# Mutating a nanobody against a potential acrAB operon repressor

The target was a potential acrAB operon repressor from Bacillota.

Target sequence: MGNRKEEILIVALHLFARDGYEAVSVSQIAGELDMTKGALYRHYKSKRDIFDSIVKRMEQQDGEQASDYDMPEDEKESMPEEYEDISLDDFVEYSKSMFEYWTEDDFASSFRKMLTIEQFRSEEMQNLYQQYLVSGPAEYVKELFKNMKMNHPEENAVKFYANMFFYYSLYDGAANKTKAKSQFEQMLDRIVEEMKKYEL

Starting nanobody, numbered sequentially along the chain: QLQLVETGGGLVKPGGSLRLSCVVSGFDILDFKMAWVRQAPGKELEWVSDINPVTGLTYYADSVKGRFTISTDNAKNTLYLQMSSLKPEDTAVYYCARRPFFPPGRYYYWGQGTQVTVSS

In silico complex, binder last:
């Protein structure tokens, strides 16, 4: 039954990514697994409980254990230095890995697609989409570039992140996924080269 | 400029209650996971609680579970920690912290802290 709970979660997420959260019923999820609605309810209290479990998994591992691993390792004052110590080159490589995560990982890409569909249907989903994919990441990149003492850090952060955001959509519609990923990475490298050129 | 300003600390007897507030400016708390952490005298920083301000999902350290409640007022850009059944071991400086969702995922930004002292 632990395996069954996982199957329900994945099937539900895939249906949410295809049809949107609001359009998918518990009966539809149960039907995909050849189970009754009643049998599904032995694992999850509601469609909302399934959704909350998906979000919890996106927020890393089980809450109590994952939170212990998220604690700062150093004293308070070292935290701004850790924030500032990442190089632009390292952040670029990390951003390429994050693009692959959000486009090619089955769970993460399905979560992104679900939020993309749902962003117009409720305030909660709009806010969650912004949190994970738009204003949250954009704000983080702005702060990172300010800490690096970059010229025009807010403008450059928008250029940097807008490239990633545009290519999610291009990737989703691309017949050749490998080519779309390569195009993203090449454009990101050009944007970074331009940013470094004007630092001189 | 990013600011997280903690208030509401003070001296309280064992079994008492306090409510901490963290007023945030310079960013929208809806964009991040928000947290309370604490540092007791001579001890390492200890994570207390997390909340996702969008979904309301919360997590608590075992040491505070059932006694503390984390919450937000999103319209006021404010994070709260309701502490009850306080114990001497809860004595610490309490910090409001931000946790990004976008990797590289272990960066935090901290406030200046508010002192909580639980003693007879």

All structures and outcomes here came from a prediction model rather than measurement, and real binding may differ.

## Round 1: L30A

Replacing Leu30 in the nanobody's CDR1 with alanine made predicted affinity fall sharply. Leu30 had hydrogen-bonded to target Gln131 through its backbone, and the mutant could not be placed reliably on the target. Since alanine has the same backbone, the leucine side chain may have helped position the loop.

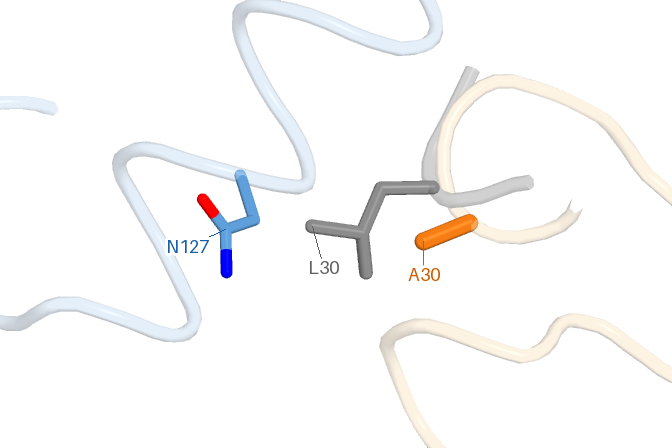
L30A near target Asn127, with the old side chain in gray, the new one in orange and the target in blue. Only one of the repeated predictions is pictured each time, with dashes for its possible hydrogen bonds; only those that persist from model to model count as bonds in the text.

## Round 2: G26I

Isoleucine in place of CDR1 Gly26 left computed binding about the same, and the starting design remained the parent. The glycine had only grazed target Glu139, and isoleucine found no lasting contact, suggesting a peripheral position. Elsewhere, nanobody Tyr108 met target Met71 without evident benefit.

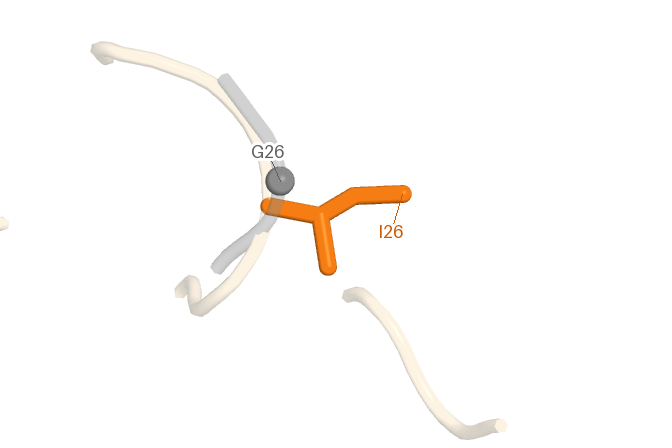
G26I, with no target residue close enough to be drawn.

## Round 3: N52F

With CDR2 Asn52 changed to phenylalanine, the nanobody was predicted to bind far worse. Asparagine had hydrogen-bonded to target Glu59 and Gln131, whereas the mutant yielded no trustworthy complex. A phenyl ring cannot replace an amide's hydrogen bonds, which probably contributed to the loss.

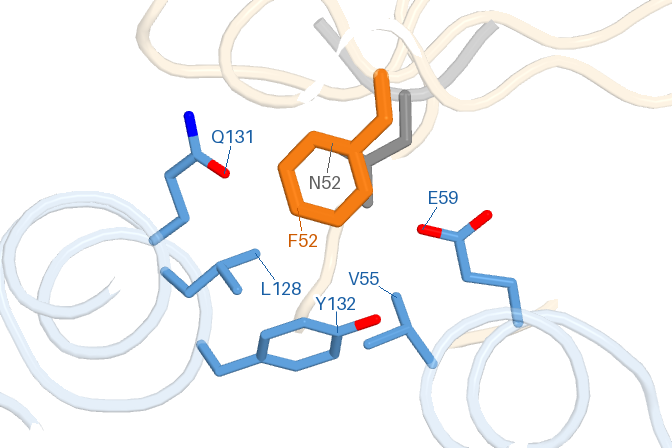
N52F among target Val55, Glu59, Leu128, Gln131 and Tyr132.

## Round 4: F32K

Mutating CDR1 Phe32 to lysine made the modelled interaction weaker. The ring had rested against target Glu139, while lysine only brushed Gln131, Glu139, Tyr140 and Glu143. Despite the nearby glutamates, no salt bridge formed, so the mutation apparently gave up useful packing for little return.

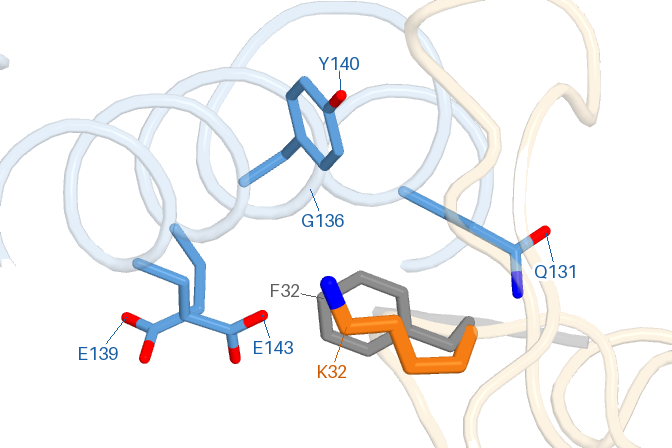
F32K beside target Gln131, Gly136, Glu139, Tyr140 and Glu143.

## Round 5: V54I

When CDR2 Val54 became isoleucine, computed binding went down. Both side chains lay against Asn127, Leu128 and Gln131 on a target helix, so the contacts did not explain the difference. The extra carbon may have fitted poorly in a snug site.

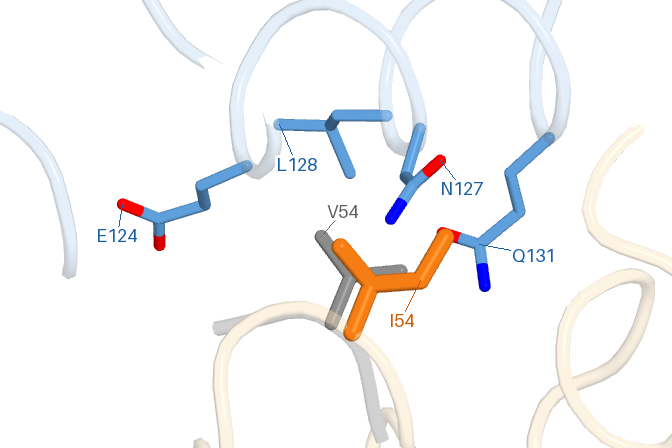
V54I against target Glu124, Asn127, Leu128 and Gln131.

## Round 6: F101A

Exchanging CDR3 Phe101 for alanine made predicted affinity rise, and this variant became the parent. Phenylalanine had contacted target Glu59, Gln131 and Tyr132; alanine retained Gln131 and Tyr132. The ring may have crowded Glu59, whose charged side chain generally prefers water or polar partners. Consistent with this, nanobody Tyr59 hydrogen-bonded to that glutamate in the new parent.

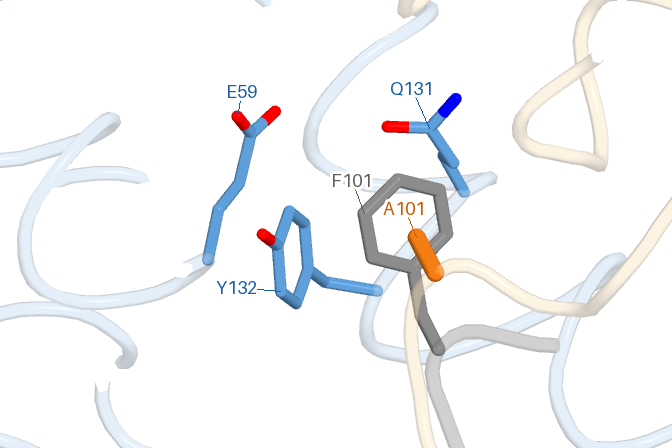
F101A beside target Glu59, Gln131 and Tyr132.

## Round 7: D31L

Substituting leucine for CDR1 Asp31 scarcely altered predicted binding, and the mutation was not kept. Aspartate had hydrogen-bonded to target Ser135 and lain against Ser135 and Gly136; leucine kept only the packing against Ser135. New contacts from nanobody Tyr59 to target Glu59 and from nanobody Tyr107 to target Tyr83 may have compensated.

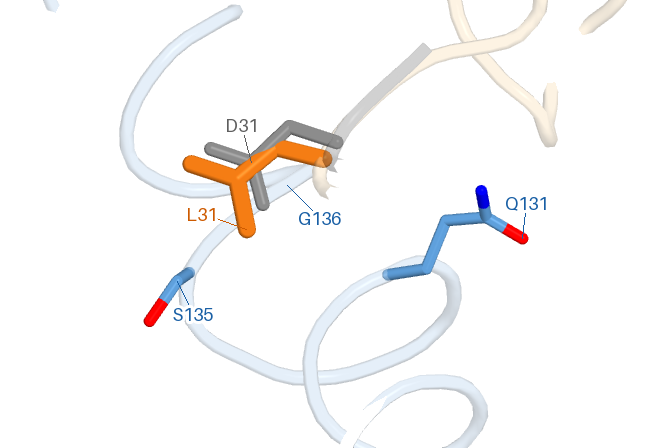
D31L near target Gln131, Ser135 and Gly136.

## Round 8: N52L

Leucine in place of CDR2 Asn52 made the modelled interaction much weaker. The hydrogen bonds to target Glu59 and Gln131 gave way to glancing contacts, and the nanobody shifted. Its Asp31 lost hold of target Ser135 and its Tyr59 lost the bond to Glu59, although its Tyr107 reached target Tyr83 and Tyr140. Leucine is close to asparagine in size, which pointed to polarity as the missing property.

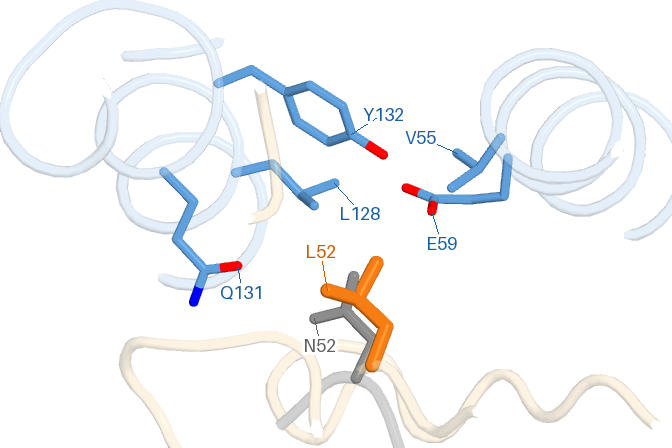
N52L among target Val55, Glu59, Leu128, Gln131 and Tyr132.

## Round 9: V54A

The variant with alanine at CDR2 Val54 was predicted to bind worse than the parent. Valine had touched target Glu124, Asn127, Leu128 and Gln131, but alanine reached only Asn127. Nanobody Leu30 also met Asn127, while framework Tyr95 left target Lys76. Together with V54I, this suggested that valine's intermediate size suited the site.

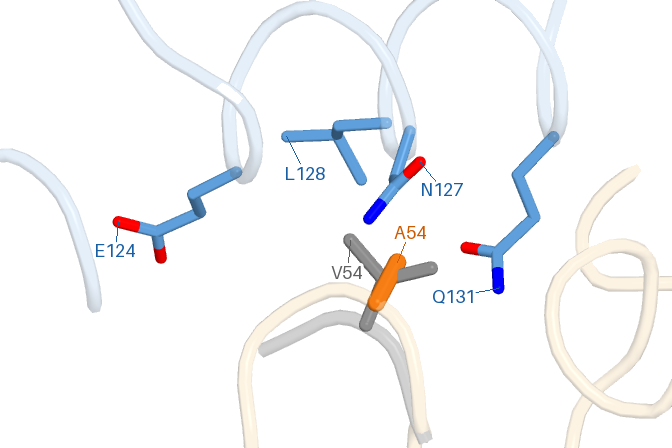
V54A against target Glu124, Asn127, Leu128 and Gln131.

## Round 10: F102W

After CDR3 Phe102 was mutated to tryptophan, predicted affinity stayed roughly level, and the parent was retained. Phenylalanine had occupied a hydrophobic patch of target Met98, Tyr101, Trp102 and Tyr132. With tryptophan the nanobody moved, and the ring kept only Tyr101 and Trp102 as partners. The patch seemed to tolerate a larger aromatic group without rewarding it.

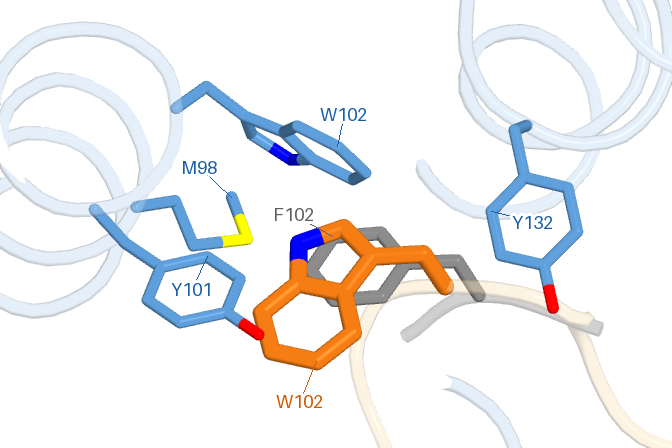
F102W beside target Met98, Tyr101, Trp102 and Tyr132.

## Round 11: Y107F

Changing CDR3 Tyr107 to phenylalanine had little effect on computed binding, so tyrosine stayed. In the parent it leaned on target Asp70, whereas phenylalanine lay against Tyr83 and Tyr140. Framework Trp110 also lost contact with target Lys76. The tyrosine hydroxyl appeared dispensable.

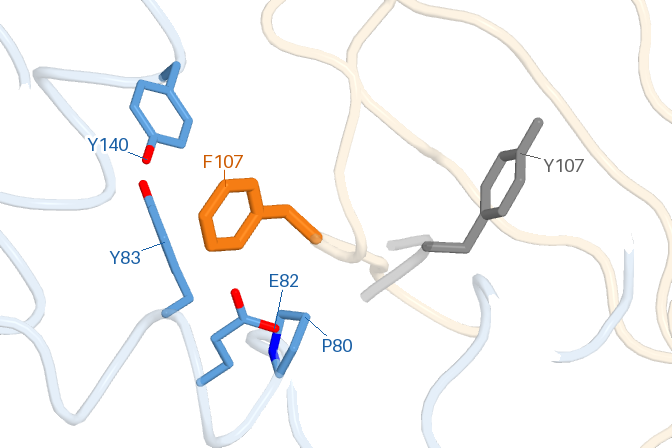
Y107F near target Pro80, Glu82, Tyr83 and Tyr140, with the parent laid onto the new pose.

## Round 12: N52S

With serine replacing CDR2 Asn52, predicted binding was far weaker. Serine only skimmed target Glu59 and Gln131, the residues asparagine had hydrogen-bonded to. Polarity alone was apparently insufficient: the phenylalanine, leucine and serine results all fitted a need for both the reach and the hydrogen bonding of the amide.

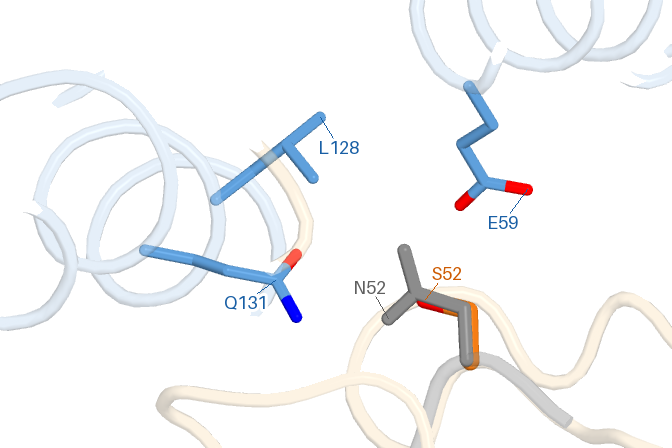
N52S near target Glu59, Leu128 and Gln131.

## Round 13: Y107H

Histidine at CDR3 Tyr107 left the modelled interaction essentially unchanged and was not carried forward. Like phenylalanine, it traded target Asp70 for Tyr83 and Tyr140, and framework Trp110 again left target Lys76. Nanobody Asp50 gained a hydrogen bond to target Tyr69, and nanobody Phe102 touched target Pro137. These exchanges seemed to balance out.

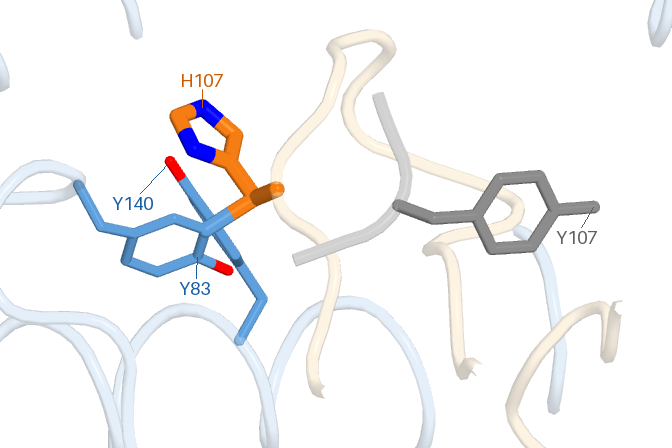
Y107H beside target Tyr83 and Tyr140, with the parent laid onto the new pose.

## Round 14: K33L

When CDR1 Lys33 became leucine, computed binding went up, and the mutation joined F101A in the parent. Lysine had formed a salt bridge with target Glu59 in the starting design, but hardly reached it after F101A. Leucine settled against that glutamate. In the framework, Val37 gained contact with target Met71 while Trp110 lost target Lys76. A poorly paired charge is costly to bury, so nonpolar packing may have served better here.

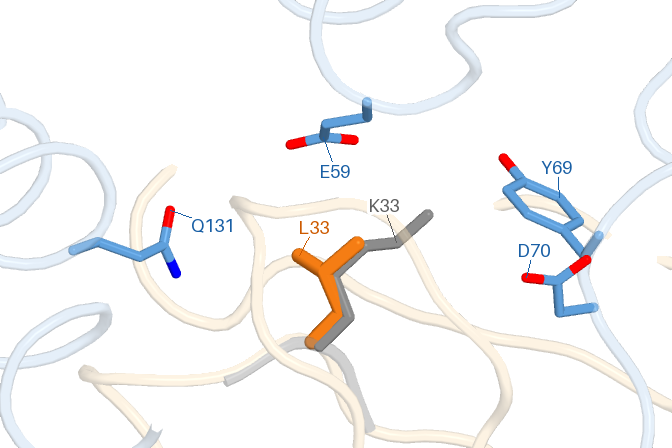
K33L among target Glu59, Tyr69, Asp70 and Gln131.

## Round 15: R99N

Replacing CDR3 Arg99 with asparagine made predicted affinity fall, and the parent stood. Arginine had hydrogen-bonded to the backbone of target Glu59; asparagine, probably too short, made no stable contact. The backbone hydrogen bond between nanobody Phe32 and target Gln131 also disappeared.

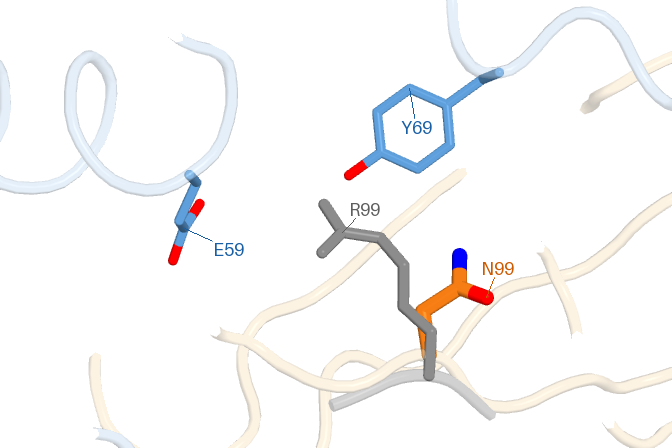
R99N near target Glu59 and Tyr69.

## The final design: K33L with F101A

The highest-ranked variant carried K33L and F101A and was predicted to bind far better than the starting nanobody.

Final sequence: QLQLVETGGGLVKPGGSLRLSCVVSGFDILDFLMAWVRQAPGKELEWVSDINPVTGLTYYADSVKGRFTISTDNAKNTLYLQMSSLKPEDTAVYYCARRPAFPPGRYYYWGQGTQVTVSS

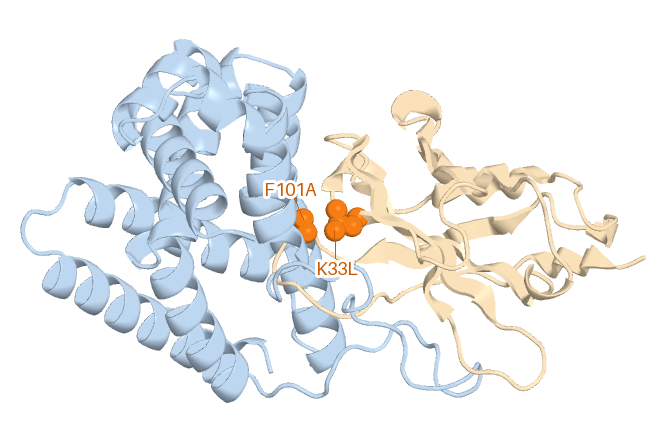
The final complex, with the target in pale blue, the nanobody in pale orange and the K33L and F101A side chains as orange spheres.

## What this target wanted from a binder

The predictions favored an interface organized around target Glu59 and Gln131. Nanobody Asn52 bridged them, and every replacement tried greatly weakened computed binding. Around it, the model preferred leucine at 30, phenylalanine over lysine at 32, a mid-sized valine at 54 and a long arginine at 99. Near Glu59, it favored a small side chain at 101 and, in that background, a nonpolar one at 33.

Nanobody Phe102 covered the target's hydrophobic patch, and Arg98 formed a salt bridge with target Glu143, though that pairing was never tested. Positions 102 and 107 accepted the other aromatic residues tried, while 26 and 31 tolerated aliphatic ones without predicted gain.

The predictions argued against removing the amide at 52, shortening 30 or 99, resizing 54, restoring the bulky ring at 101, or placing lysine at 32 or 33 merely because a target glutamate lay nearby.